# Editing a minibinder against an Fe-S metabolism associated protein

The binder covers a mostly helical surface on an Fe-S metabolism associated domain-containing protein from Pseudomonadota. Two target helices and their adjoining loops present a patch of phenylalanine, leucine and isoleucine side chains, with arginine, glutamate and lysine alongside.

Target sequence: METFSIDYPRVVETFEFLQDWDARYHFITELGEKLENYPDEERIDLYLVPECMSTVYIRAIRGSGGFFTFRGDCDTSTVKGVVAILLAMFNGKTAQEIEEFDADAEFEKLGLFEHLSPSRHVGVYAMVQRVKRQVSAIELTQD

Starting binder, 68 residues: MSVEKKAKKLAKEVIKKVKKGEITEKEIKKIFAKKIAKELSYEDANAYLDAYHEVMKEYRRERRRRGQ

Structure prediction before any mutation:
Amino acid sequence: METFSIDYPRVVETFEFLQDWDARYHFITELGEKLENYPDEERIDLYLVPECMSTVYIRAIRGSGGFFTFRGDCDTSTVKGVVAILLAMFNGKTAQEIEEFDADAEFEKLGLFEHLSPSRHVGVYAMVQRVKRQVSAIELTQD
Amino acid sequence: MSVEKKAKKLAKEVIKKVKKGEITEKEIKKIFAKKIAKELSYEDANAYLDAYHEVMKEYRRERRRRGQ
């Protein structure tokens, strides 16, 4: 079975070809549509990112070997695409790699912060911190 | 015809121009940017990115042969 996972280096490369922001927004929306269905039982405060104006859920999942995967959802299409990009940045990393990863610098490199509303910029920062806090908490229980 | 087959066919046509010295790197990027922008799905973009890299591998080989 071929995975439908999003490869972050390919997202970066596609952005380099798409110089028009209307095209980039359409591509971002397409990425959001590739997120797996989010389980209804996980739509709880534990996984909510309350700083976001949209309703955003993110759950970190520790797999075998200490590599993390993620579930994510959002009720608006553009922000859901941003969630998909964020999850692609962190997917398949160890807790240490996630802690050391500068996701804010990556979003800036893509030019997304300049094209998001100020409230969505705050929301992206909150999503990154939520990922890192969840991963850190999970890793502490692995002793 | 699948997008993967279309992308491979495009790569072959552009490589012919590369071997004849009839195309620049800027022109190659423009051709592939147009295809990627038209489809916008993740999978279709990946097919054209693979094709682009195949063309660029040949482009760089030809530049070395010509000492450029």

The binder meets this surface with its second and third helices and the loop between them. Each mutant is made from, and compared with, the best design so far, which we call the template. Every structure and outcome here is a computational prediction, with nothing measured at the bench.

## Ser41→Tyr and Leu49→Glu

In the binder's loop, Ser41 only grazes target Glu30, while Leu49 on helix 3 lies against target Arg10, Glu13 and Phe17. Changing them to tyrosine and glutamate is predicted to destabilize the complex greatly, and no reliable pose emerges. A carboxylate probably sits badly between an aromatic ring and another glutamate, though the bulky tyrosine may contribute.

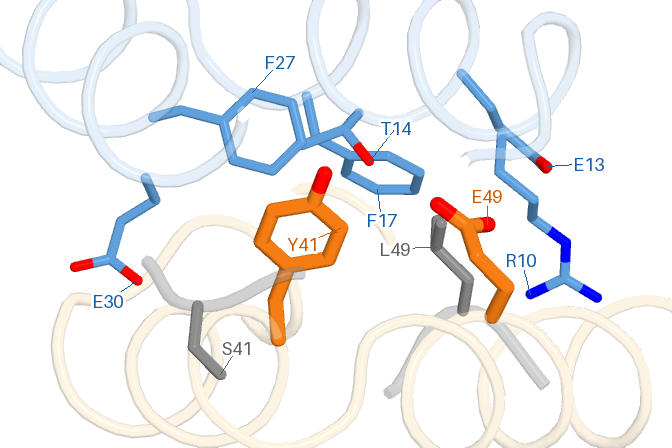
Leu49→Glu and Ser41→Tyr are laid onto the template's pose, with old side chains in gray, new ones in orange, and target Arg10, Glu13, Thr14, Phe17, Phe27 and Glu30 in blue. In every panel, a dashed line is a polar contact in that particular model; the discussion ignores those that don't recur across predictions.

## Ala33→Leu and Asp50→Leu

Leucine replaces both Ala33 on helix 2, which brushes target Phe17, and Asp50 on helix 3, which forms a salt bridge with target Arg10. The prediction is a much less stable complex, with no dependable placement of the binder. Leucine cannot pair with arginine's charge, and crowding at position 33 could add to that loss.

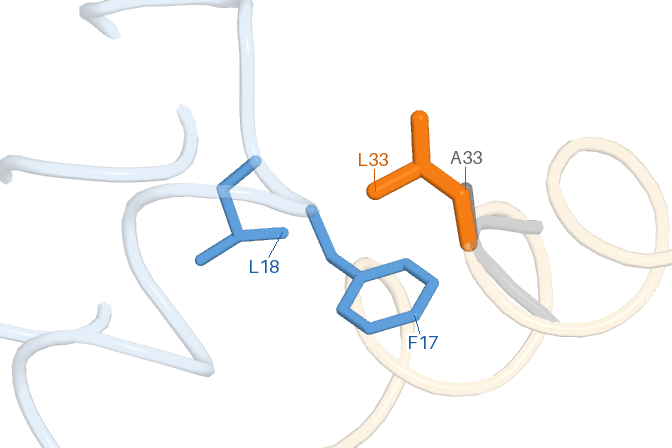
Ala33→Leu is overlaid on the template's pose beside target Phe17 and Leu18.

## Ala33→Phe and Ile36→Leu

Both edits fall on helix 2, where Ala33 skims target Phe17 and Ile36 rests on target Phe17 and Leu18. Together they are predicted to destabilize the complex severely, leaving its geometry uncertain. Both new side chains are hydrophobic, so shape is the likelier problem, whether from the added ring or the shifted branch point.

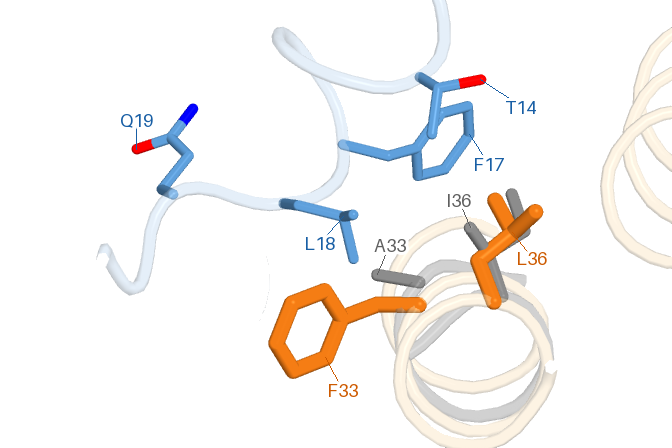
Ile36→Leu and Ala33→Phe appear with target Thr14, Phe17, Leu18 and Gln19.

## Ile36→Ala and Leu40→Glu

Here alanine replaces Ile36, which contacts target Phe17 and Leu18, and glutamate replaces loop residue Leu40, which leans on target His26. Predicted stability falls sharply, and the binder finds no convincing position. The simplest reading is that two neighboring nonpolar contacts are weakened at once, one by truncation and one by charge.

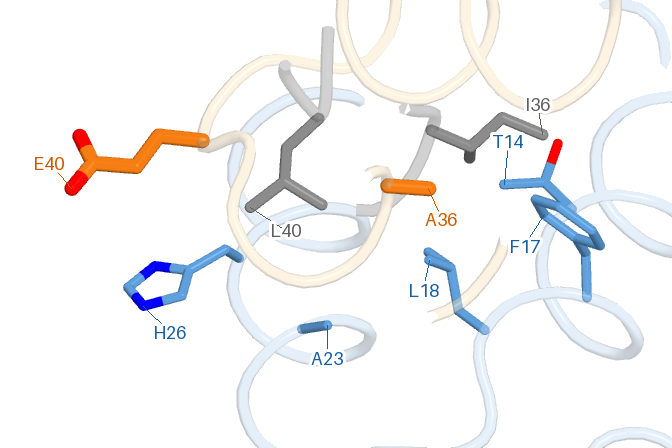
Ile36→Ala and Leu40→Glu are shown among target Thr14, Phe17, Leu18, Ala23 and His26.

## Ala45→Gly and His53→Arg

On helix 3, Ala45 just reaches target Thr14, and His53 both lies against target Glu13 and hydrogen bonds to it. This pair of edits is predicted to destabilize the complex strongly, with no trustworthy pose to inspect. Glycine may loosen the helix, and arginine, despite complementing glutamate's charge, may not reproduce histidine's geometry.

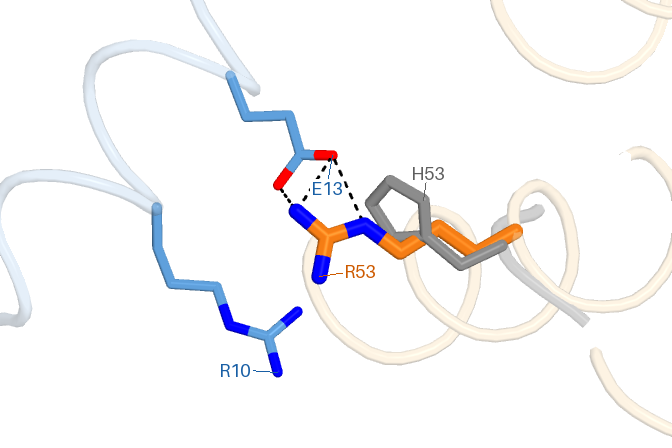
His53→Arg is drawn with target Arg10 and Glu13.

## Tyr42→Ile and Asn46→Tyr

Tyr42, early in helix 3, nestles among target Ile6, Phe27, Leu31 and Lys34 and hydrogen bonds to the backbone of target Asp7. A turn later, Asn46 touches target Arg10 and shares a backbone hydrogen bond with it. The modelled complex is far less stable, and its arrangement is unresolved. Isoleucine lacks tyrosine's reach and hydroxyl, and a ring at position 46 apparently does not compensate.

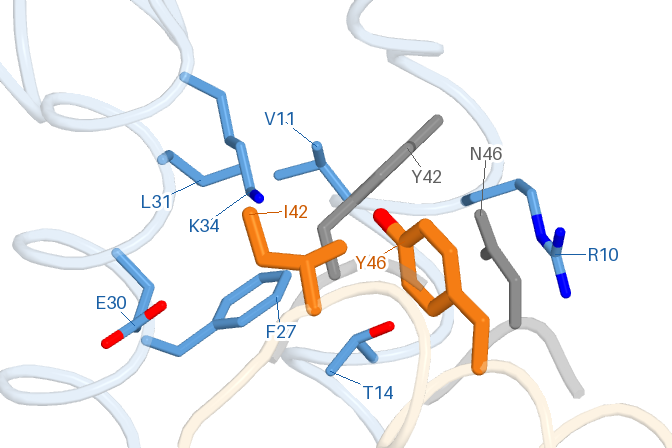
Tyr42→Ile and Asn46→Tyr appear with target Arg10, Val11, Thr14, Phe27, Glu30, Leu31 and Lys34.

## Ile36→Leu and His53→Ser

Ile36, which sits on target Phe17 and Leu18, becomes its isomer, and His53, the partner of target Glu13, becomes serine. A large destabilization is predicted, without a credible pose. Serine may be too short to reach the glutamate. Leucine at position 36 has now featured in two poor mutants, but never alone, so its share is unknown.

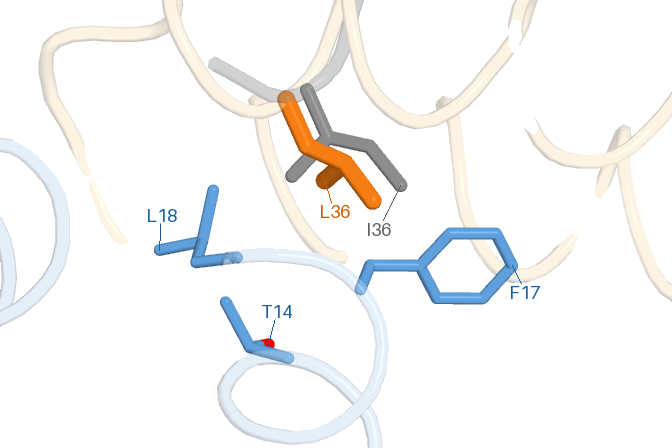
Ile36→Leu is shown beside target Thr14, Phe17 and Leu18.

## Glu43→Asp and Tyr59→Phe

Both positions are on helix 3, where Glu43 forms a salt bridge with target Lys34 and Tyr59 has no lasting contact with the target. The edits are predicted to stabilize the complex, and this mutant becomes the template.

Asp43 keeps the salt bridge, Phe59 stays out of the interface, and binder Asn46 gains a hydrogen bond to target Arg10. The shorter acid may hold the same charge pair with less flexibility to give up, although its effect cannot be separated from that of Phe59.

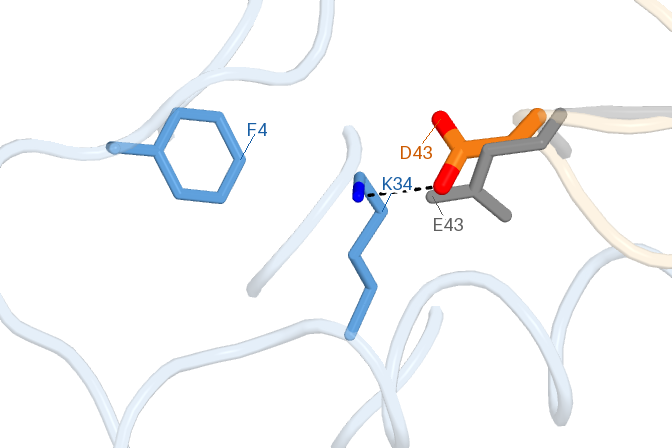
Glu43→Asp is drawn with target Phe4 and Lys34.

## Asn46→Phe and His53→Lys

In the new template, Asn46 touches and hydrogen bonds to target Arg10, while His53 hydrogen bonds to target Glu13. Substituting phenylalanine and lysine is predicted to destabilize the complex greatly, and the binder cannot be placed with confidence. Phenylalanine has no polar group to offer the arginine, and flexible lysine may be a poor stand-in for a compact imidazole.

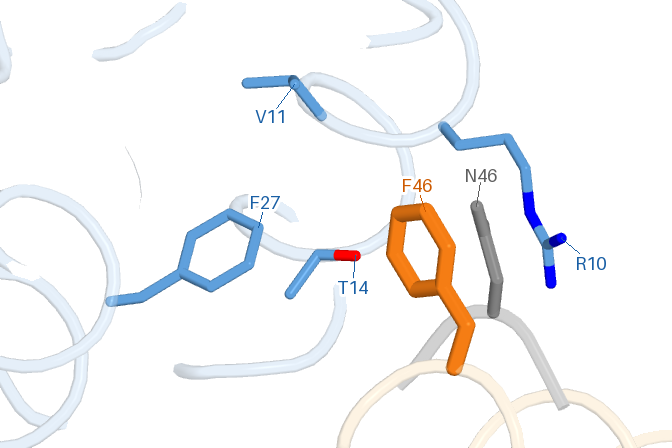
Asn46→Phe appears among target Arg10, Val11, Thr14 and Phe27.

## Phe32→Asn and Leu49→Tyr

Phe32 on helix 2 makes only glancing contact with target Phe17, whereas Leu49 sits against target Arg10, Glu13 and Phe17. With asparagine and tyrosine there, computed stability drops steeply and no clear pose remains. Tyrosine may be too large for position 49, and losing the ring at 32 could disturb the binder's own packing.

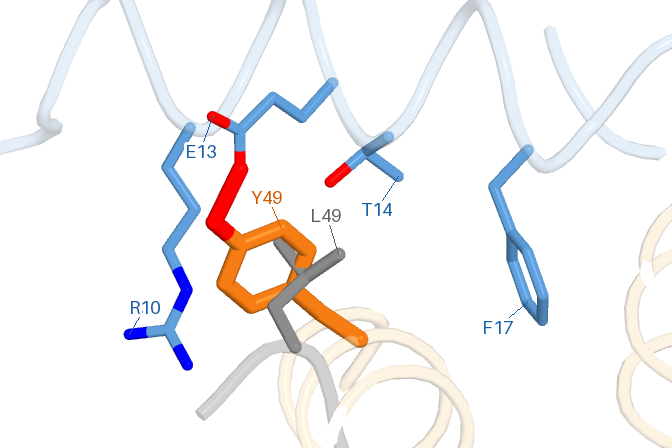
Leu49→Tyr is shown with target Arg10, Glu13, Thr14 and Phe17.

## Leu40→His and Tyr42→Val

In this template Leu40 contacts target Leu18 and His26, and Tyr42 touches target Ile6, Arg10, Phe27, Leu31 and Lys34 while bonding to the target's Asp7 backbone. The edits are predicted to destabilize the complex severely, and the binding mode is undefined. Valine can hardly span tyrosine's site, and histidine makes the loop contact more polar.

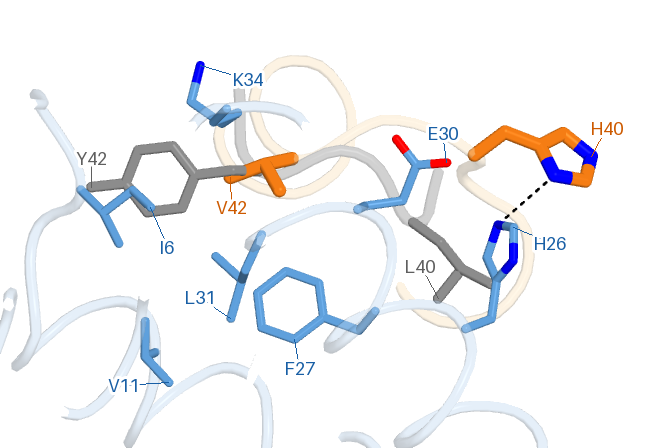
Tyr42→Val and Leu40→His appear with target Ile6, Val11, His26, Phe27, Glu30, Leu31 and Lys34.

## Ala37→Gly and Asn46→Phe

Glycine replaces Ala37 on helix 2, which lightly touches target Leu18, and phenylalanine replaces Asn46, the hydrogen bond partner of target Arg10. The complex is predicted to be far less stable, with no settled pose. Both Phe46 mutants fare badly, which suggests the amide matters, though glycine could also weaken helix 2.

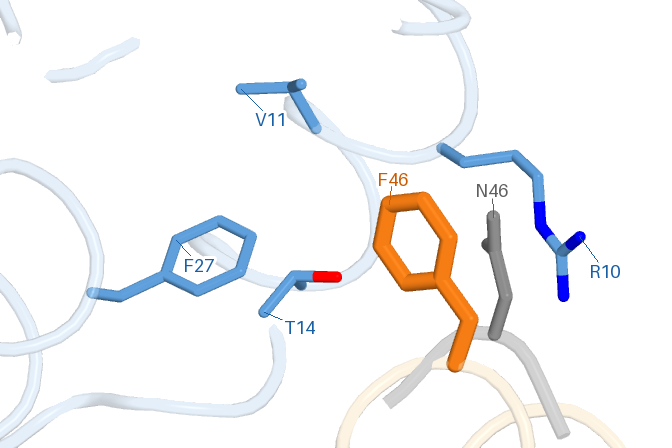
Asn46→Phe is drawn beside target Arg10, Val11, Thr14 and Phe27.

## Ala45→Glu and Asp50→Glu

Ala45, in marginal contact with target Thr14, and Asp50, paired with target Arg10, both become glutamate. This is predicted to destabilize the complex heavily, and no new contacts can be assigned reliably. Position 45 may have little room for a long, charged side chain. At position 50 the charge survives, but the extra methylene could misalign the salt bridge.

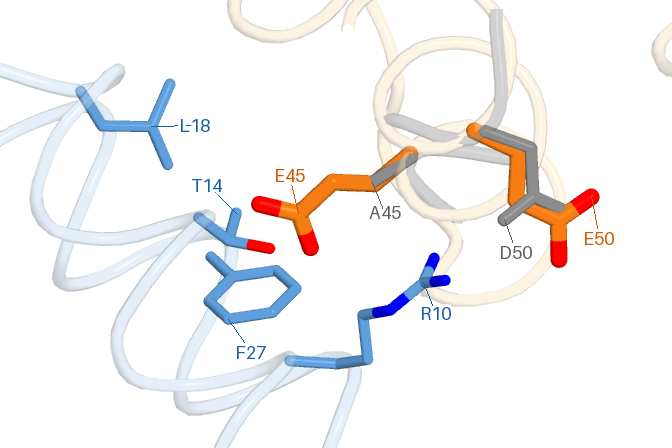
Asp50→Glu and Ala45→Glu are laid onto the template's pose with target Arg10, Thr14, Leu18 and Phe27.

## Tyr42→Val and Asn46→Asp

Tyr42 reaches past target Phe27 and Leu31 to the target's Asp7 backbone, and Asn46 hydrogen bonds to target Arg10. Valine and aspartate bring a large predicted destabilization and an uncertain pose. An acid near arginine looks attractive on paper, but any benefit is probably outweighed by losing the tyrosine's packing and hydrogen bond.

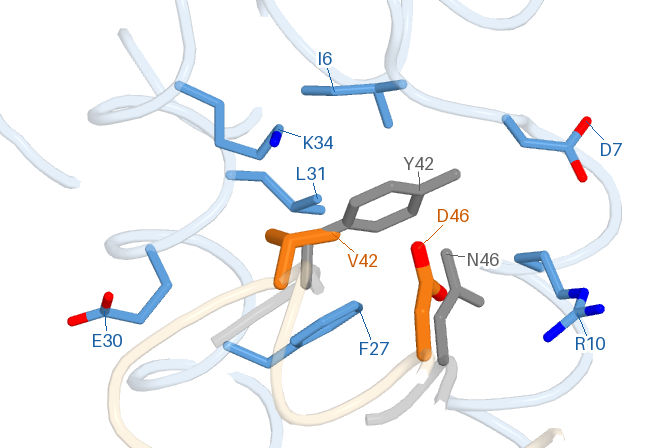
Tyr42→Val and Asn46→Asp are shown with target Ile6, Asp7, Arg10, Phe27, Glu30, Leu31 and Lys34.

## Tyr42→Lys and Tyr52→Phe

Two helix 3 tyrosines change: Tyr42, whose neighbors include target Ile6, Phe27, Leu31 and Lys34, and Tyr52, which rests on target Phe17. The pair is predicted to destabilize the complex greatly, leaving no dependable pose. Lys42 is the likelier cause, since it would bring positive charge into a largely nonpolar site beside target Lys34, whereas Phe52 keeps its ring.

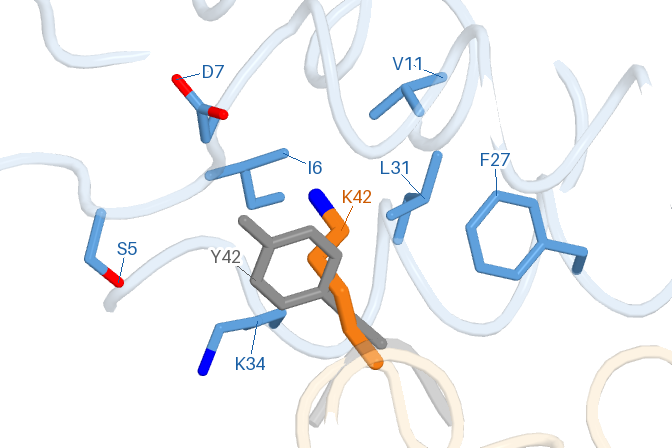
Tyr42→Lys is overlaid on the template's pose among target Ser5, Ile6, Asp7, Val11, Phe27, Leu31 and Lys34.

## Lys5→Glu and Asp44→Asn

One edit reverses a charge on helix 1 and the other removes a charge on helix 3, at positions with no persistent target contact. They are predicted to stabilize the complex, and both pass into the template.

Neither new residue engages the target. Elsewhere, binder Lys29 and Ala33 now lie against target Phe17, and binder Ala45 settles on target Thr14. Binder Asn46 loses its packing against target Arg10 but remains hydrogen bonded to it. A small shift in how the helices sit is plausible, but the contacts do not explain how these edits would cause it.

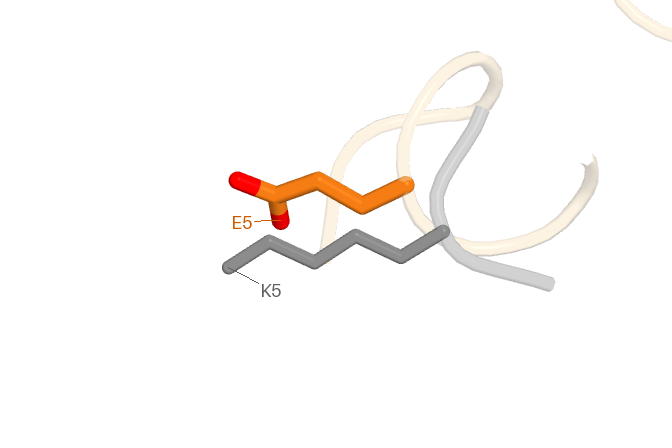
Lys5→Glu is shown with no target residue near enough to draw.

## Ala45→Met and Asn46→Asp

Ala45 now rests on target Thr14, and its neighbor Asn46 hydrogen bonds to target Arg10. Methionine and aspartate are predicted to destabilize the complex strongly, and no reliable pose results. Glycine, glutamate and methionine at 45 have all appeared in poor mutants, consistent with a space suited to a methyl group. Asp46 may also contribute, since it cannot donate a side-chain hydrogen bond as asparagine can.

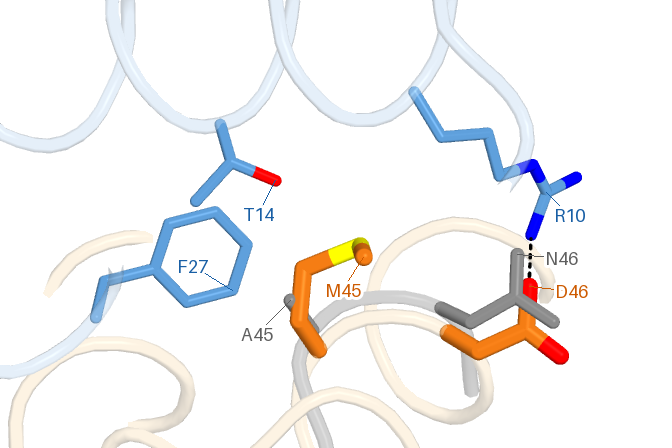
Ala45→Met and Asn46→Asp appear beside target Arg10, Thr14 and Phe27.

## Phe32→Gln and Leu49→Phe

Glutamine replaces Phe32, at the fringe of target Phe17, and phenylalanine replaces Leu49, which contacts target Arg10, Glu13 and Phe17. The predicted complex is much less stable, though this time there is a pose to read.

Phe49 keeps leucine's partners and adds target Thr14, while Gln32 makes no consistent contact. However, binder Lys29 loses its packing with target Phe17, binder Ile36 with target Leu18, and binder Ala45 with target Thr14. The larger ring may prop the surfaces apart, or removing Phe32 may shift helix 2.

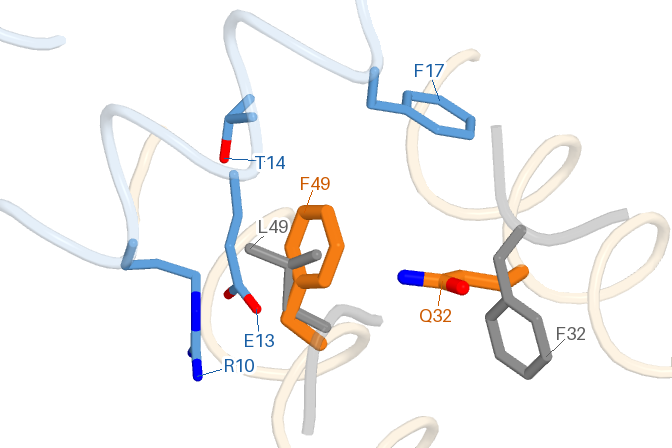
Leu49→Phe and Phe32→Gln are drawn with target Arg10, Glu13, Thr14 and Phe17.

## Lys35→Ala and Leu49→Ile

Lys35 on helix 2 has no regular partner on the target, and Leu49 lies against target Arg10, Glu13 and Phe17. Alanine and isoleucine are predicted to stabilize the complex, and both are kept.

Ile49 retains those neighbors and adds target Thr14. Binder Asn46 regains its packing against target Arg10, while binder Lys29 loses its contact with target Phe17. Unlike the Phe49 mutant, this one preserves the contacts of binder Ile36 and Ala45. Isoleucine's branch near the backbone may fill the site without extra bulk, though Ala35, which favors helix formation, could share the credit.

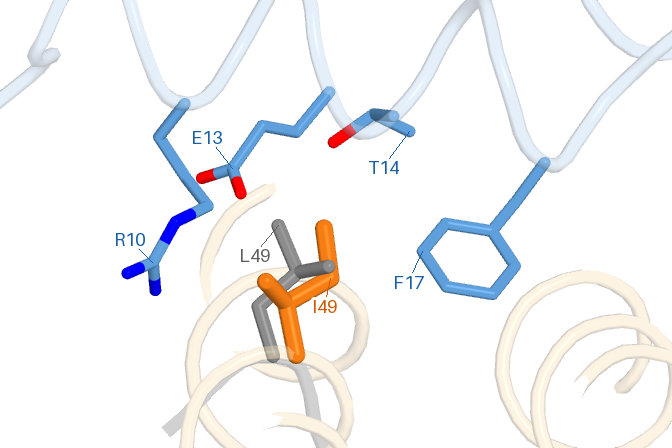
Leu49→Ile is shown with target Arg10, Glu13, Thr14 and Phe17.

## The final design: Lys5→Glu, Lys35→Ala, Glu43→Asp, Asp44→Asn, Leu49→Ile and Tyr59→Phe

This last template is the best design overall. Its complex is predicted to be far more stable than the starting one, and its interface is modelled with confidence.

Final binder: MSVEEKAKKLAKEVIKKVKKGEITEKEIKKIFAKAIAKELSYDNANAYIDAYHEVMKEFRRERRRRGQ

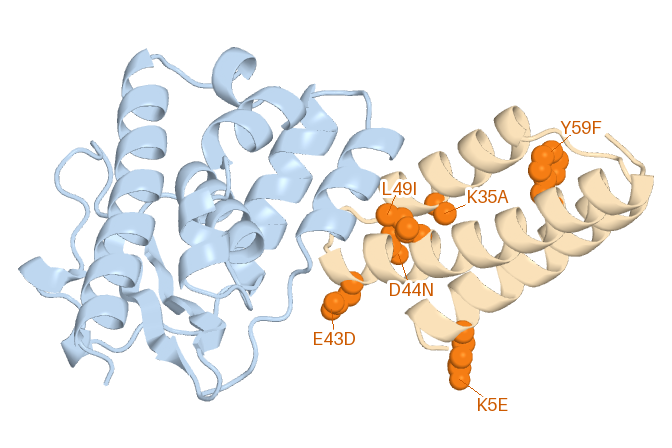
The whole final complex is shown with the target in pale blue, the binder in pale orange, and side chains that differ from the start as orange spheres.

## What this target wants from a binder

The predictions favor closely fitted nonpolar side chains around target Phe17, supplied by binder Ala33, Ile36, Ile49 and Tyr52. Binder Leu40 extends that cover over target Leu18, Ala23 and His26, and the small Ala45 meets target Thr14. Position 49 does best with a medium-sized aliphatic residue. At position 42 they favor tyrosine, whose ring lies among target Ile6, Phe27 and Leu31 and whose hydroxyl can reach the target's Asp7 backbone.

Around this patch, the favored polar partners are compact: binder Asn46 and Asp50 for target Arg10, binder His53 for target Glu13, and binder Asp43 for target Lys34.

Because the edits all came in pairs, each single-position preference is an inference. With that caution, the predictions argue against losing the tyrosine at 42, putting charge or an aromatic ring at 49, enlarging the alanines at 33 and 45, replacing the hydrophobic residues at 32, 36 and 40, swapping the polar partners at 46, 50 and 53, or introducing glycine into the helices. They favor keeping the chemistry of the interface, with small adjustments of length or branching at 43 and 49 alongside edits outside the contact surface.